Mutating a nanobody against an Emiliania huxleyi U-box protein

The binder covers a surface made mostly of loops, with some helix and strand, on a U-box domain-containing protein from Emiliania huxleyi. Hydrophobic side chains lie there among threonines and a few charged residues. All structures and outcomes here are computed predictions, and none comes from an experiment.

The target sequence is: MRQRWRRERRRKRPPSVEEEEPPADFICPITTEVMVDPVMAADGHAYERTAIERWLATKSTSPLTGEALEFTRLFPSHILRRQIREWRGR

The starting binder, a 123-residue nanobody, is: DVQLVESGGGLVQPGGSLRLSCAASGFTSSLHAMGWFRQAPGKEREFIGGILAITNKAYYAVSVKGRFTISRDNSKNTLYLQMNSLRPEDTAVYYCAASDSKIYAPGEGYDYWGQGTLVTVSS

Predicted complex (target, then binder):
């Protein structure tokens, strides 16, 4: 009789993100969804890149406070991106 | 249908405090955001602050930061505005607003509005 495989042949099920509330810091204030490509704006808050870029196409104000931004340049948040990816992988 | 009802406005002396309430009812879907706005005579409506339902985190305009506190009673869909250290410049009609849209932005993403409650800060 042949030996049975002892190792699992199937990948782990992905975690159910819908059943866990994401940390507040991972949520884009504009989209209300967990960010994929978080960027920092001049107001000191993180946003989904595509969402804040769309906002800044017609405005120069903070989406959260309505106050003028000193500049419209956006900075990737590599730390936040990593934290979000690790949270999703659970 | 959808209704927002503000209460708690009145006359208060400079340096005083006042607490506003906004009762939300009639929503068929979950709210995404609630917020407070104010409009002084002859001025444009101004965003004061708001709360995002999914995070329950409040955000404030610079003009009121440190003096005003926004909170929400999740069980009652009631939004509160605690106003401290009031100044004559805070005199305005205060409006509650809400959105069931995923887009949240001051003055543009709010589809539902209350009737307003008058706050007068005067000696």

Numbering runs sequentially along each chain, without an antibody scheme. In the binder's CDR2 loop, L52 rests on target P29, T55 on I27, and Y59 on H45 and L64, while K57 forms a salt bridge with D25. In CDR3, binder A105 meets target W55 and E108 pairs with K59. Framework residues F47 and V62 touch target T65 and E67, respectively. Each design mutates the running best, initially this starting binder, and its mutations carry forward only if it improves the prediction.

How would T55M change the binder's engagement with the target? It is predicted to weaken engagement. The CDR2 threonine lies against target I27, whereas the methionine design has no reliably modelled placement. A long, flexible side chain may fit poorly where a compact one sits, but there are no new contacts to confirm this.

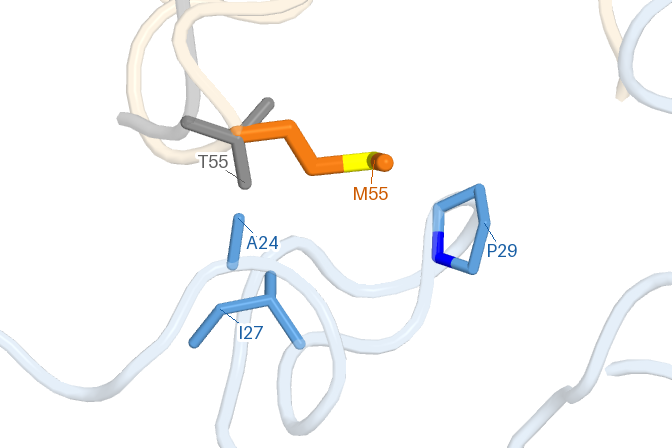
T55M is laid onto the earlier pose near target A24, I27 and P29, with the old side chain gray, the new one orange and target residues blue. Throughout, dashed lines are the polar contacts of just the one model drawn; a bond that most other predictions lack is treated as absent in the text.

How does K102N alter the way the binder recognises the target? Predicted recognition worsens. This CDR3 lysine only grazes target I30, T31 and T32, and with asparagine the binder cannot be placed with confidence. The mutation removes length and positive charge, though such faint contacts do not explain the loss.

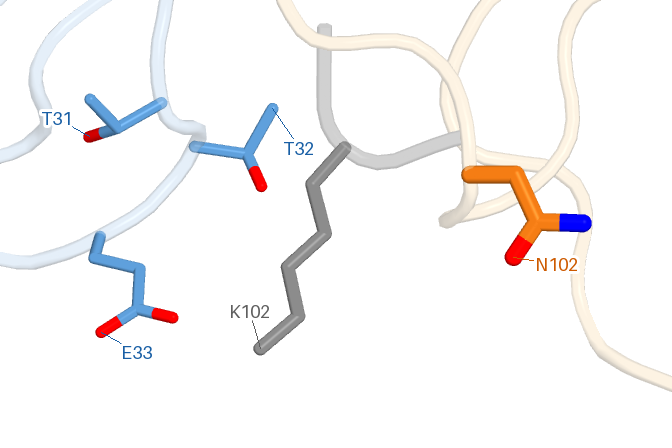
K102N is laid onto the earlier pose beside target T31, T32 and E33.

Is G107V affinity-enhancing, affinity-reducing or neutral? It is predicted to be strongly affinity-enhancing and becomes the running best. Glycine at this CDR3 position makes no lasting contact. Valine nestles against target W55, P63, L64 and T65 and forms a backbone-to-backbone hydrogen bond with P63, while binder E108 also gains contact with W55. The branched side chain probably fills a vacant hydrophobic space and may steady the loop.

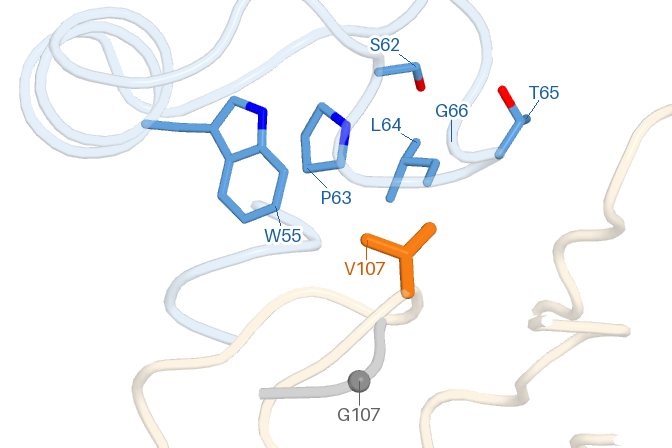
G107V is shown with the old binder laid onto the new pose, among target W55, P63, L64 and T65.

What would V107L do to engagement? It greatly weakens modelled engagement, so valine stays. Leucine keeps the backbone bond to target P63 but trades valine's packing on W55, P63, L64 and T65 for contact with G66. Both side chains are hydrophobic, which suggests that shape matters: leucine branches farther from the backbone and seems to sit less snugly in this design.

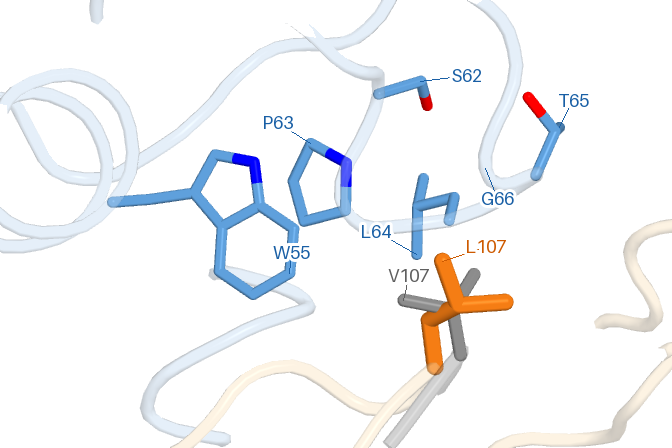
V107L is shown against target W55 and the loop from S62 to G66.

How do I54V and Y59N together alter recognition? Recognition is predicted to worsen. In CDR2, binder I54 touches target I27, while the shorter valine touches T32 instead. Binder Y59 spans target H45 and L64, while asparagine reaches only L64. Losing the broad aromatic ring is a plausible cost, but the effects of the two mutations cannot be separated.

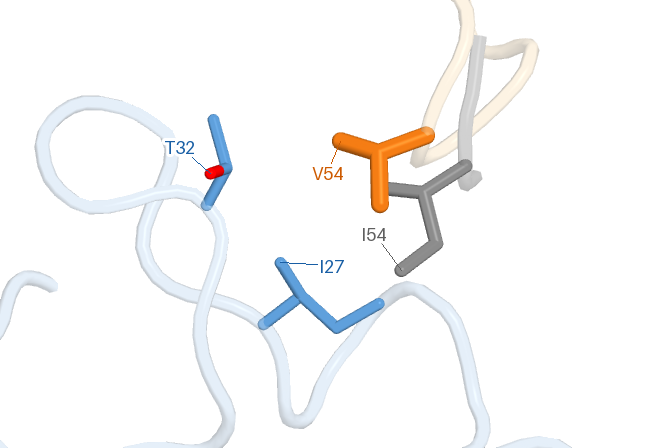
I54V is shown near target I27 and T32.

How should L52P be classed for affinity? It is predicted to be strongly affinity-reducing. The CDR2 leucine covers target P29, and the proline design yields no dependable pose. Proline has less reach, restricts the backbone and lacks an amide hydrogen, so it may both remove the packing and distort the loop.

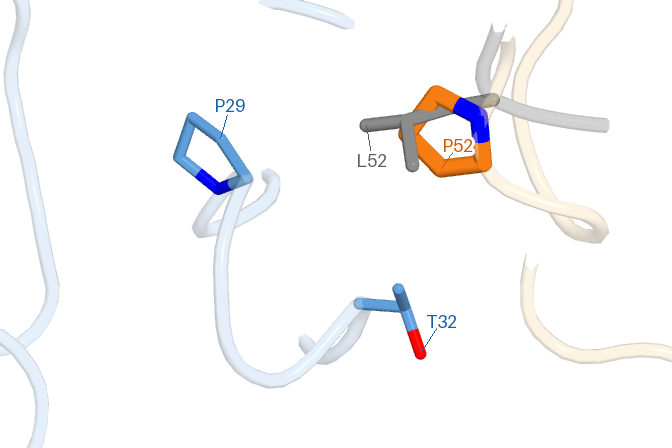
L52P is shown beside target P29 and T32.

How would P106G change engagement? Computed engagement weakens sharply. The CDR3 proline leans on target L64, whereas glycine holds no steady contact. Elsewhere, binder I54 loses target I27, K57 loses A24, and A105 loses W55. Losses this widespread suggest that the rigid ring helps position the binder as well as supplying a contact.

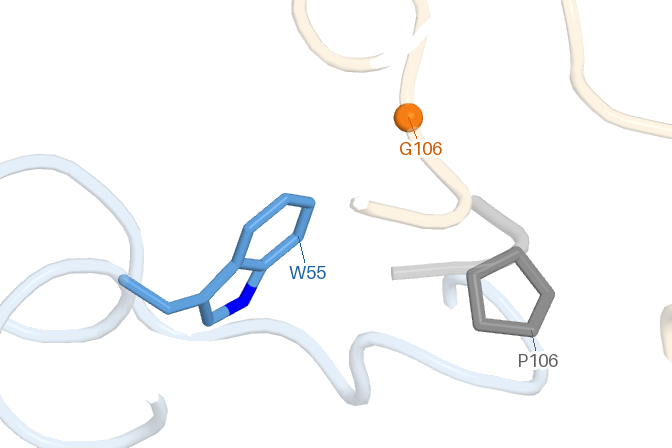
P106G is shown near target W55, with the old binder laid onto the new pose.

What happens to recognition with I103D and Y104I together? Predicted recognition improves, and both mutations join the running best. The old CDR3 residues each just brush target I30. Aspartate remains in light contact, with I30 and T31, while the new isoleucine forms a main-chain hydrogen bond with I30. The pair may let the backbone lie better along this target loop, although neither mutation can take the credit alone.

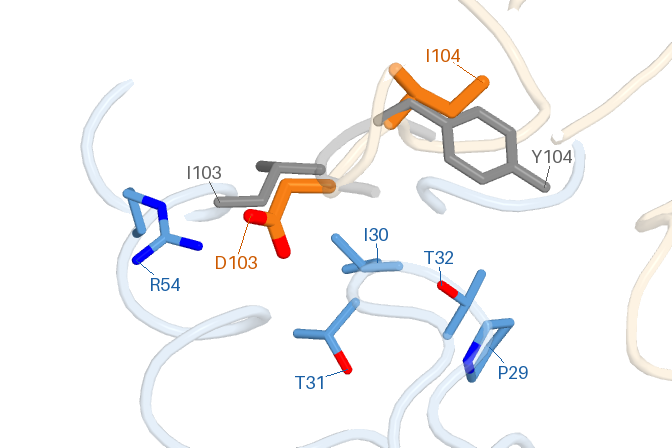
I103D and Y104I are shown with target P29, I30, T31, T32 and R54.

On this new background, does V107L enhance affinity, reduce it or leave it alone? It is predicted to be roughly neutral, and valine is retained. Leucine again keeps the backbone bond to target P63, but of valine's packing partners only T65 remains. Binder I54 also loses target T32, and I104 loses its bond to I30. The contacts do not explain why this costs so little, but the same mutation can evidently fare differently among different neighbours.

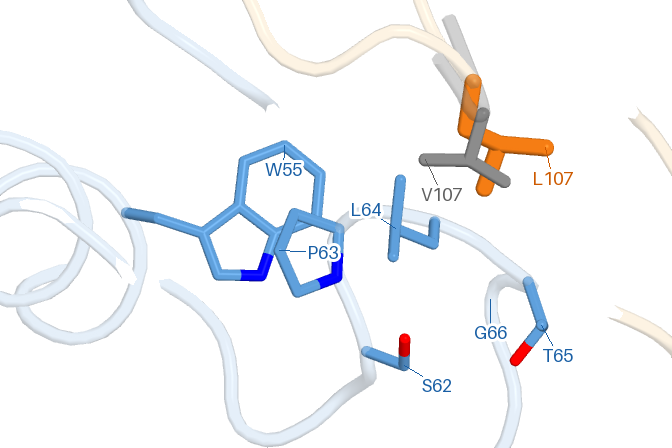
V107L is shown with target W55, S62, P63, L64, T65 and G66.

How would D103A affect engagement? It is expected to weaken engagement greatly. Aspartate's light touch on target I30 and T31 disappears, and the binder shifts. Binder I104 loses its backbone bond to target I30, I54 leaves T32, and P106 moves from L64 to W55. Despite its faint contacts, the polar side chain may help keep CDR3 aligned.

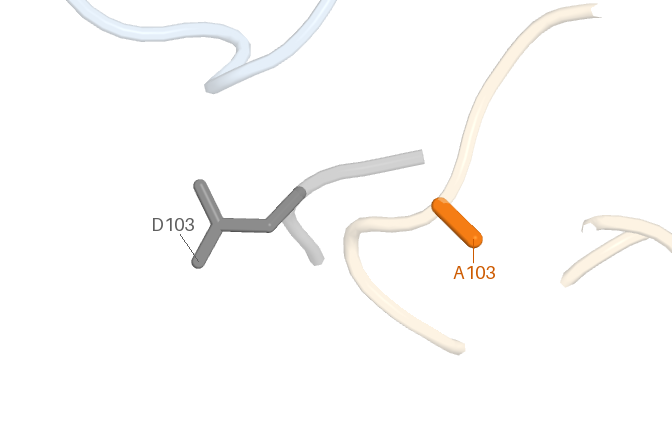
D103A is shown with the old binder laid onto the new pose and no target residue close enough to draw.

How does S101R alter recognition? Modelled recognition improves, and arginine is carried forward. Neither serine nor arginine at this CDR3 position steadily touches the target. However, binder D103 gains a salt bridge with target R54 and P106 gains contact with P29, while binder H32 loses target T32. The benefit therefore seems indirect, perhaps through a change in loop shape.

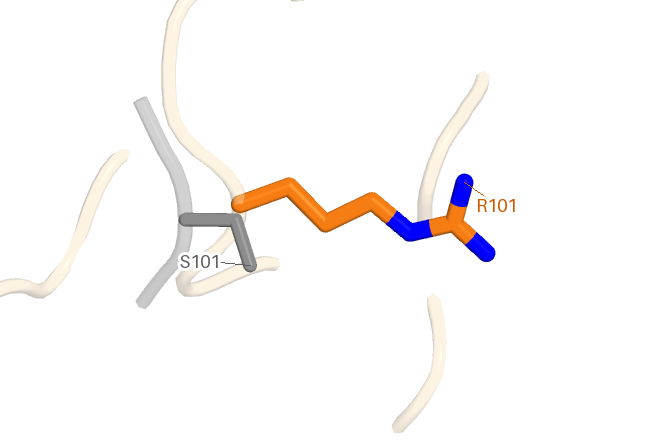
S101R is shown with no target residue near enough to draw.

Which affinity class does S99V fall into? It is predicted to be affinity-enhancing and becomes the running best. At the base of CDR3, neither residue makes a stable target contact. With valine, though, binder H32 in CDR1 hydrogen-bonds to the backbone of target P29 and settles against I30 and T32. Meanwhile binder Y59 loses target H45, and V107 loses L64. Valine may adjust the nanobody's internal packing in a way that brings CDR1 onto the target.

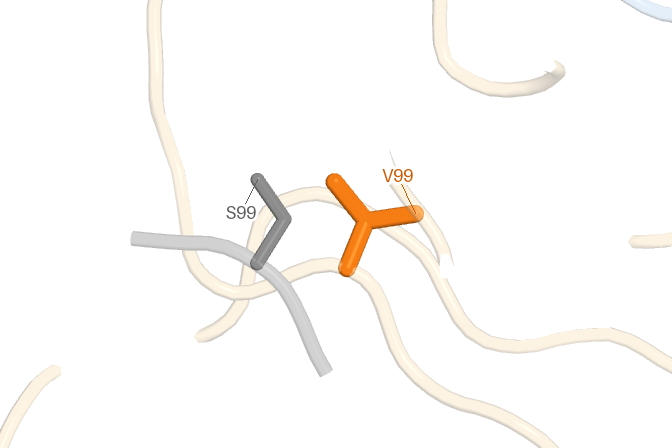
S99V is shown with no target residue within drawing range.

What would D103V do to engagement? Predicted engagement becomes much weaker. In the running best, aspartate rests on target T31 and bonds backbone to backbone with I30. Valine merely skims I30, and binder I104 loses its own bond to that residue, although I54 gains target I27. As with alanine, a nonpolar side chain here seems to support the backbone pairing poorly.

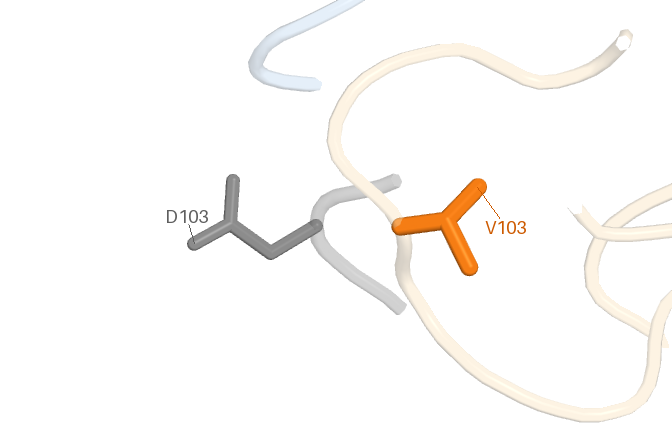
D103V is shown with the old binder laid onto the new pose and no target residue in range.

How does A105Y change recognition? Computed recognition worsens. The CDR3 alanine fits against target W55 and P63. Tyrosine keeps these partners, adds I30 and hydrogen-bonds to the backbone of target A51, but binder D103 and I104 lose their backbone bonds to I30. The bulky ring probably wins its new contacts by displacing the neighbouring main chain.

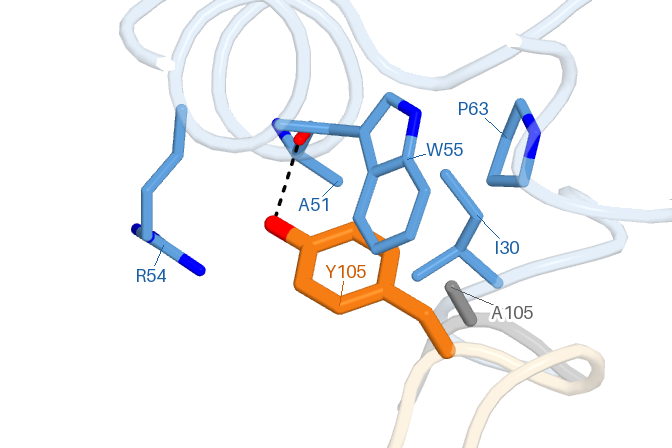
A105Y is shown among target I30, A51, R54, W55 and P63.

Is D103Q combined with V107L affinity-enhancing, affinity-reducing or neutral? The pair is predicted to be strongly affinity-reducing. Glutamine stays against target T31 and hydrogen-bonds to its backbone, but lacks aspartate's backbone bond to I30. Leucine keeps the bond to target P63 while its packing moves from W55 and P63 to T65. Binder H32 also loses target I30. This design alone cannot apportion the loss.

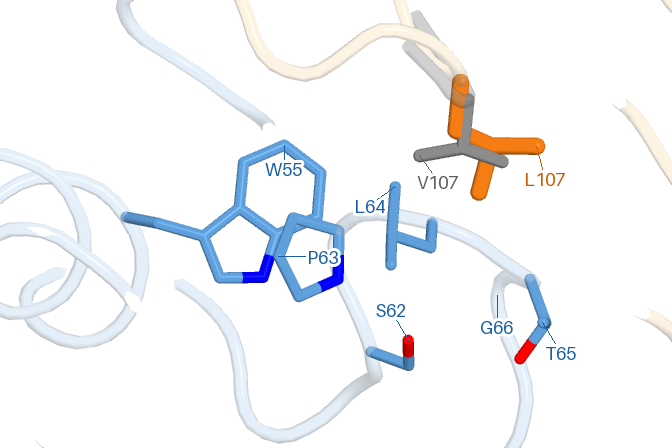
V107L is shown beside target W55 and residues S62 through G66.

How would D103Q alone change engagement? It leaves predicted engagement about the same, so aspartate stays. Glutamine preserves the backbone bond to target I30 and the contact with T31, and adds hydrogen bonds to E33 and the T31 backbone without clear benefit. A negative charge thus appears unnecessary here. The previous loss points to V107L, by itself or in combination with glutamine.

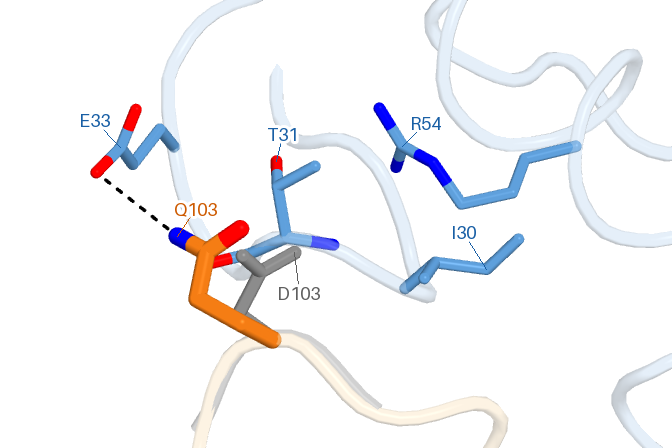
D103Q is shown with target I30, T31, E33 and R54.

How does I104Y, which restores the starting residue, alter recognition? Predicted recognition worsens greatly. Tyrosine keeps isoleucine's backbone bond to target I30, so that bond cannot account for the difference. Binder H32 loses target I30 and I54 loses T32, while V107 regains L64. The larger ring may disturb how the neighbouring binder loops meet the target.

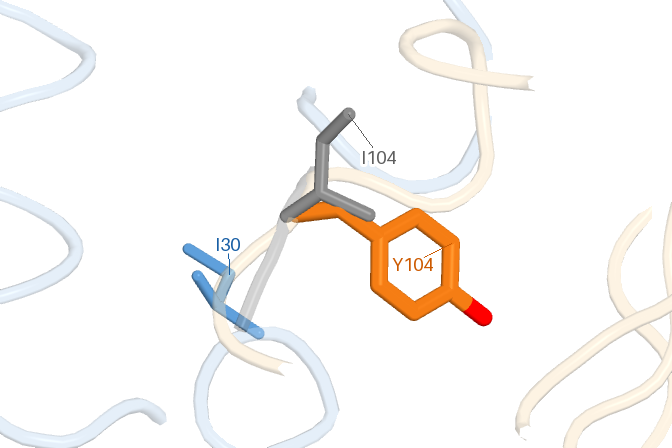
I104Y is shown next to target I30.

How should Y59L be classed for affinity? It is predicted to be affinity-reducing. Tyrosine and leucine both contact target L64, but elsewhere in CDR2, binder T55 loses target I27 and K57 loses A24, while I54 picks up I27. The aromatic residue may help seat CDR2, which would also fit the earlier design containing Y59N.

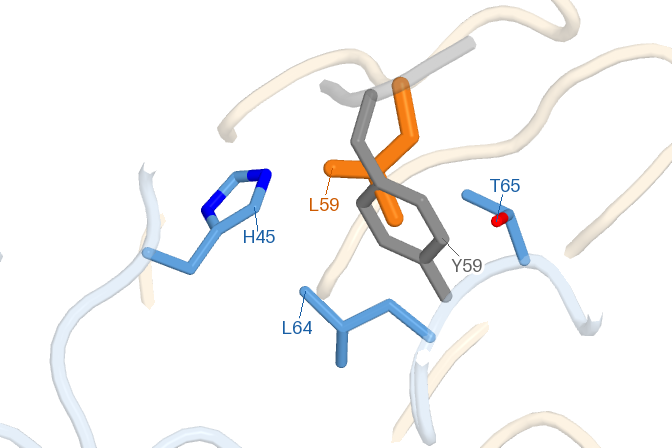
Y59L is shown near target H45, L64 and T65.

The best design overall carries S99V, S101R, I103D, Y104I and G107V, all in CDR3, and is predicted to bind far better than the starting nanobody. Its sequence is: DVQLVESGGGLVQPGGSLRLSCAASGFTSSLHAMGWFRQAPGKEREFIGGILAITNKAYYAVSVKGRFTISRDNSKNTLYLQMNSLRPEDTAVYYCAAVDRKDIAPVEGYDYWGQGTLVTVSS

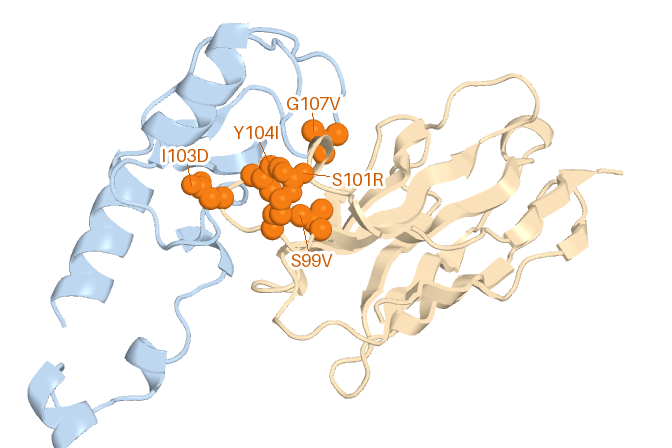
The whole final complex is shown with the target pale blue, the binder pale orange and side chains that differ from the start as orange spheres.

The predictions favor a binder whose CDR3 fits closely against two parts of this target. At the hydrophobic patch of target W55, P63 and L64, they favor a small alanine at binder position 105, a rigid proline at 106 and a compact, branched valine at 107, with E108 pairing with target K59 alongside. At target I30 and T31, they favor backbone pairing through binder positions 103 and 104, with polar aspartate or glutamine at 103 and isoleucine at 104. Binder V99 and R101 appear to help indirectly, V99 perhaps by bringing H32 against the same target loop.

Around that core, the predictions favor keeping binder L52, T55, Y59 and K102, and the final model retains the K57 salt bridge and the framework contacts of F47 and V62. They disfavor proline at 52, glycine at 106 or 107, alanine or valine at 103, and tyrosine at 104 or 105, while leucine at 107 is neutral at best. Added bulk or extra hydrogen bonds are not enough to improve predicted binding, which seems to depend on side chains that fit while leaving the surrounding loops well seated.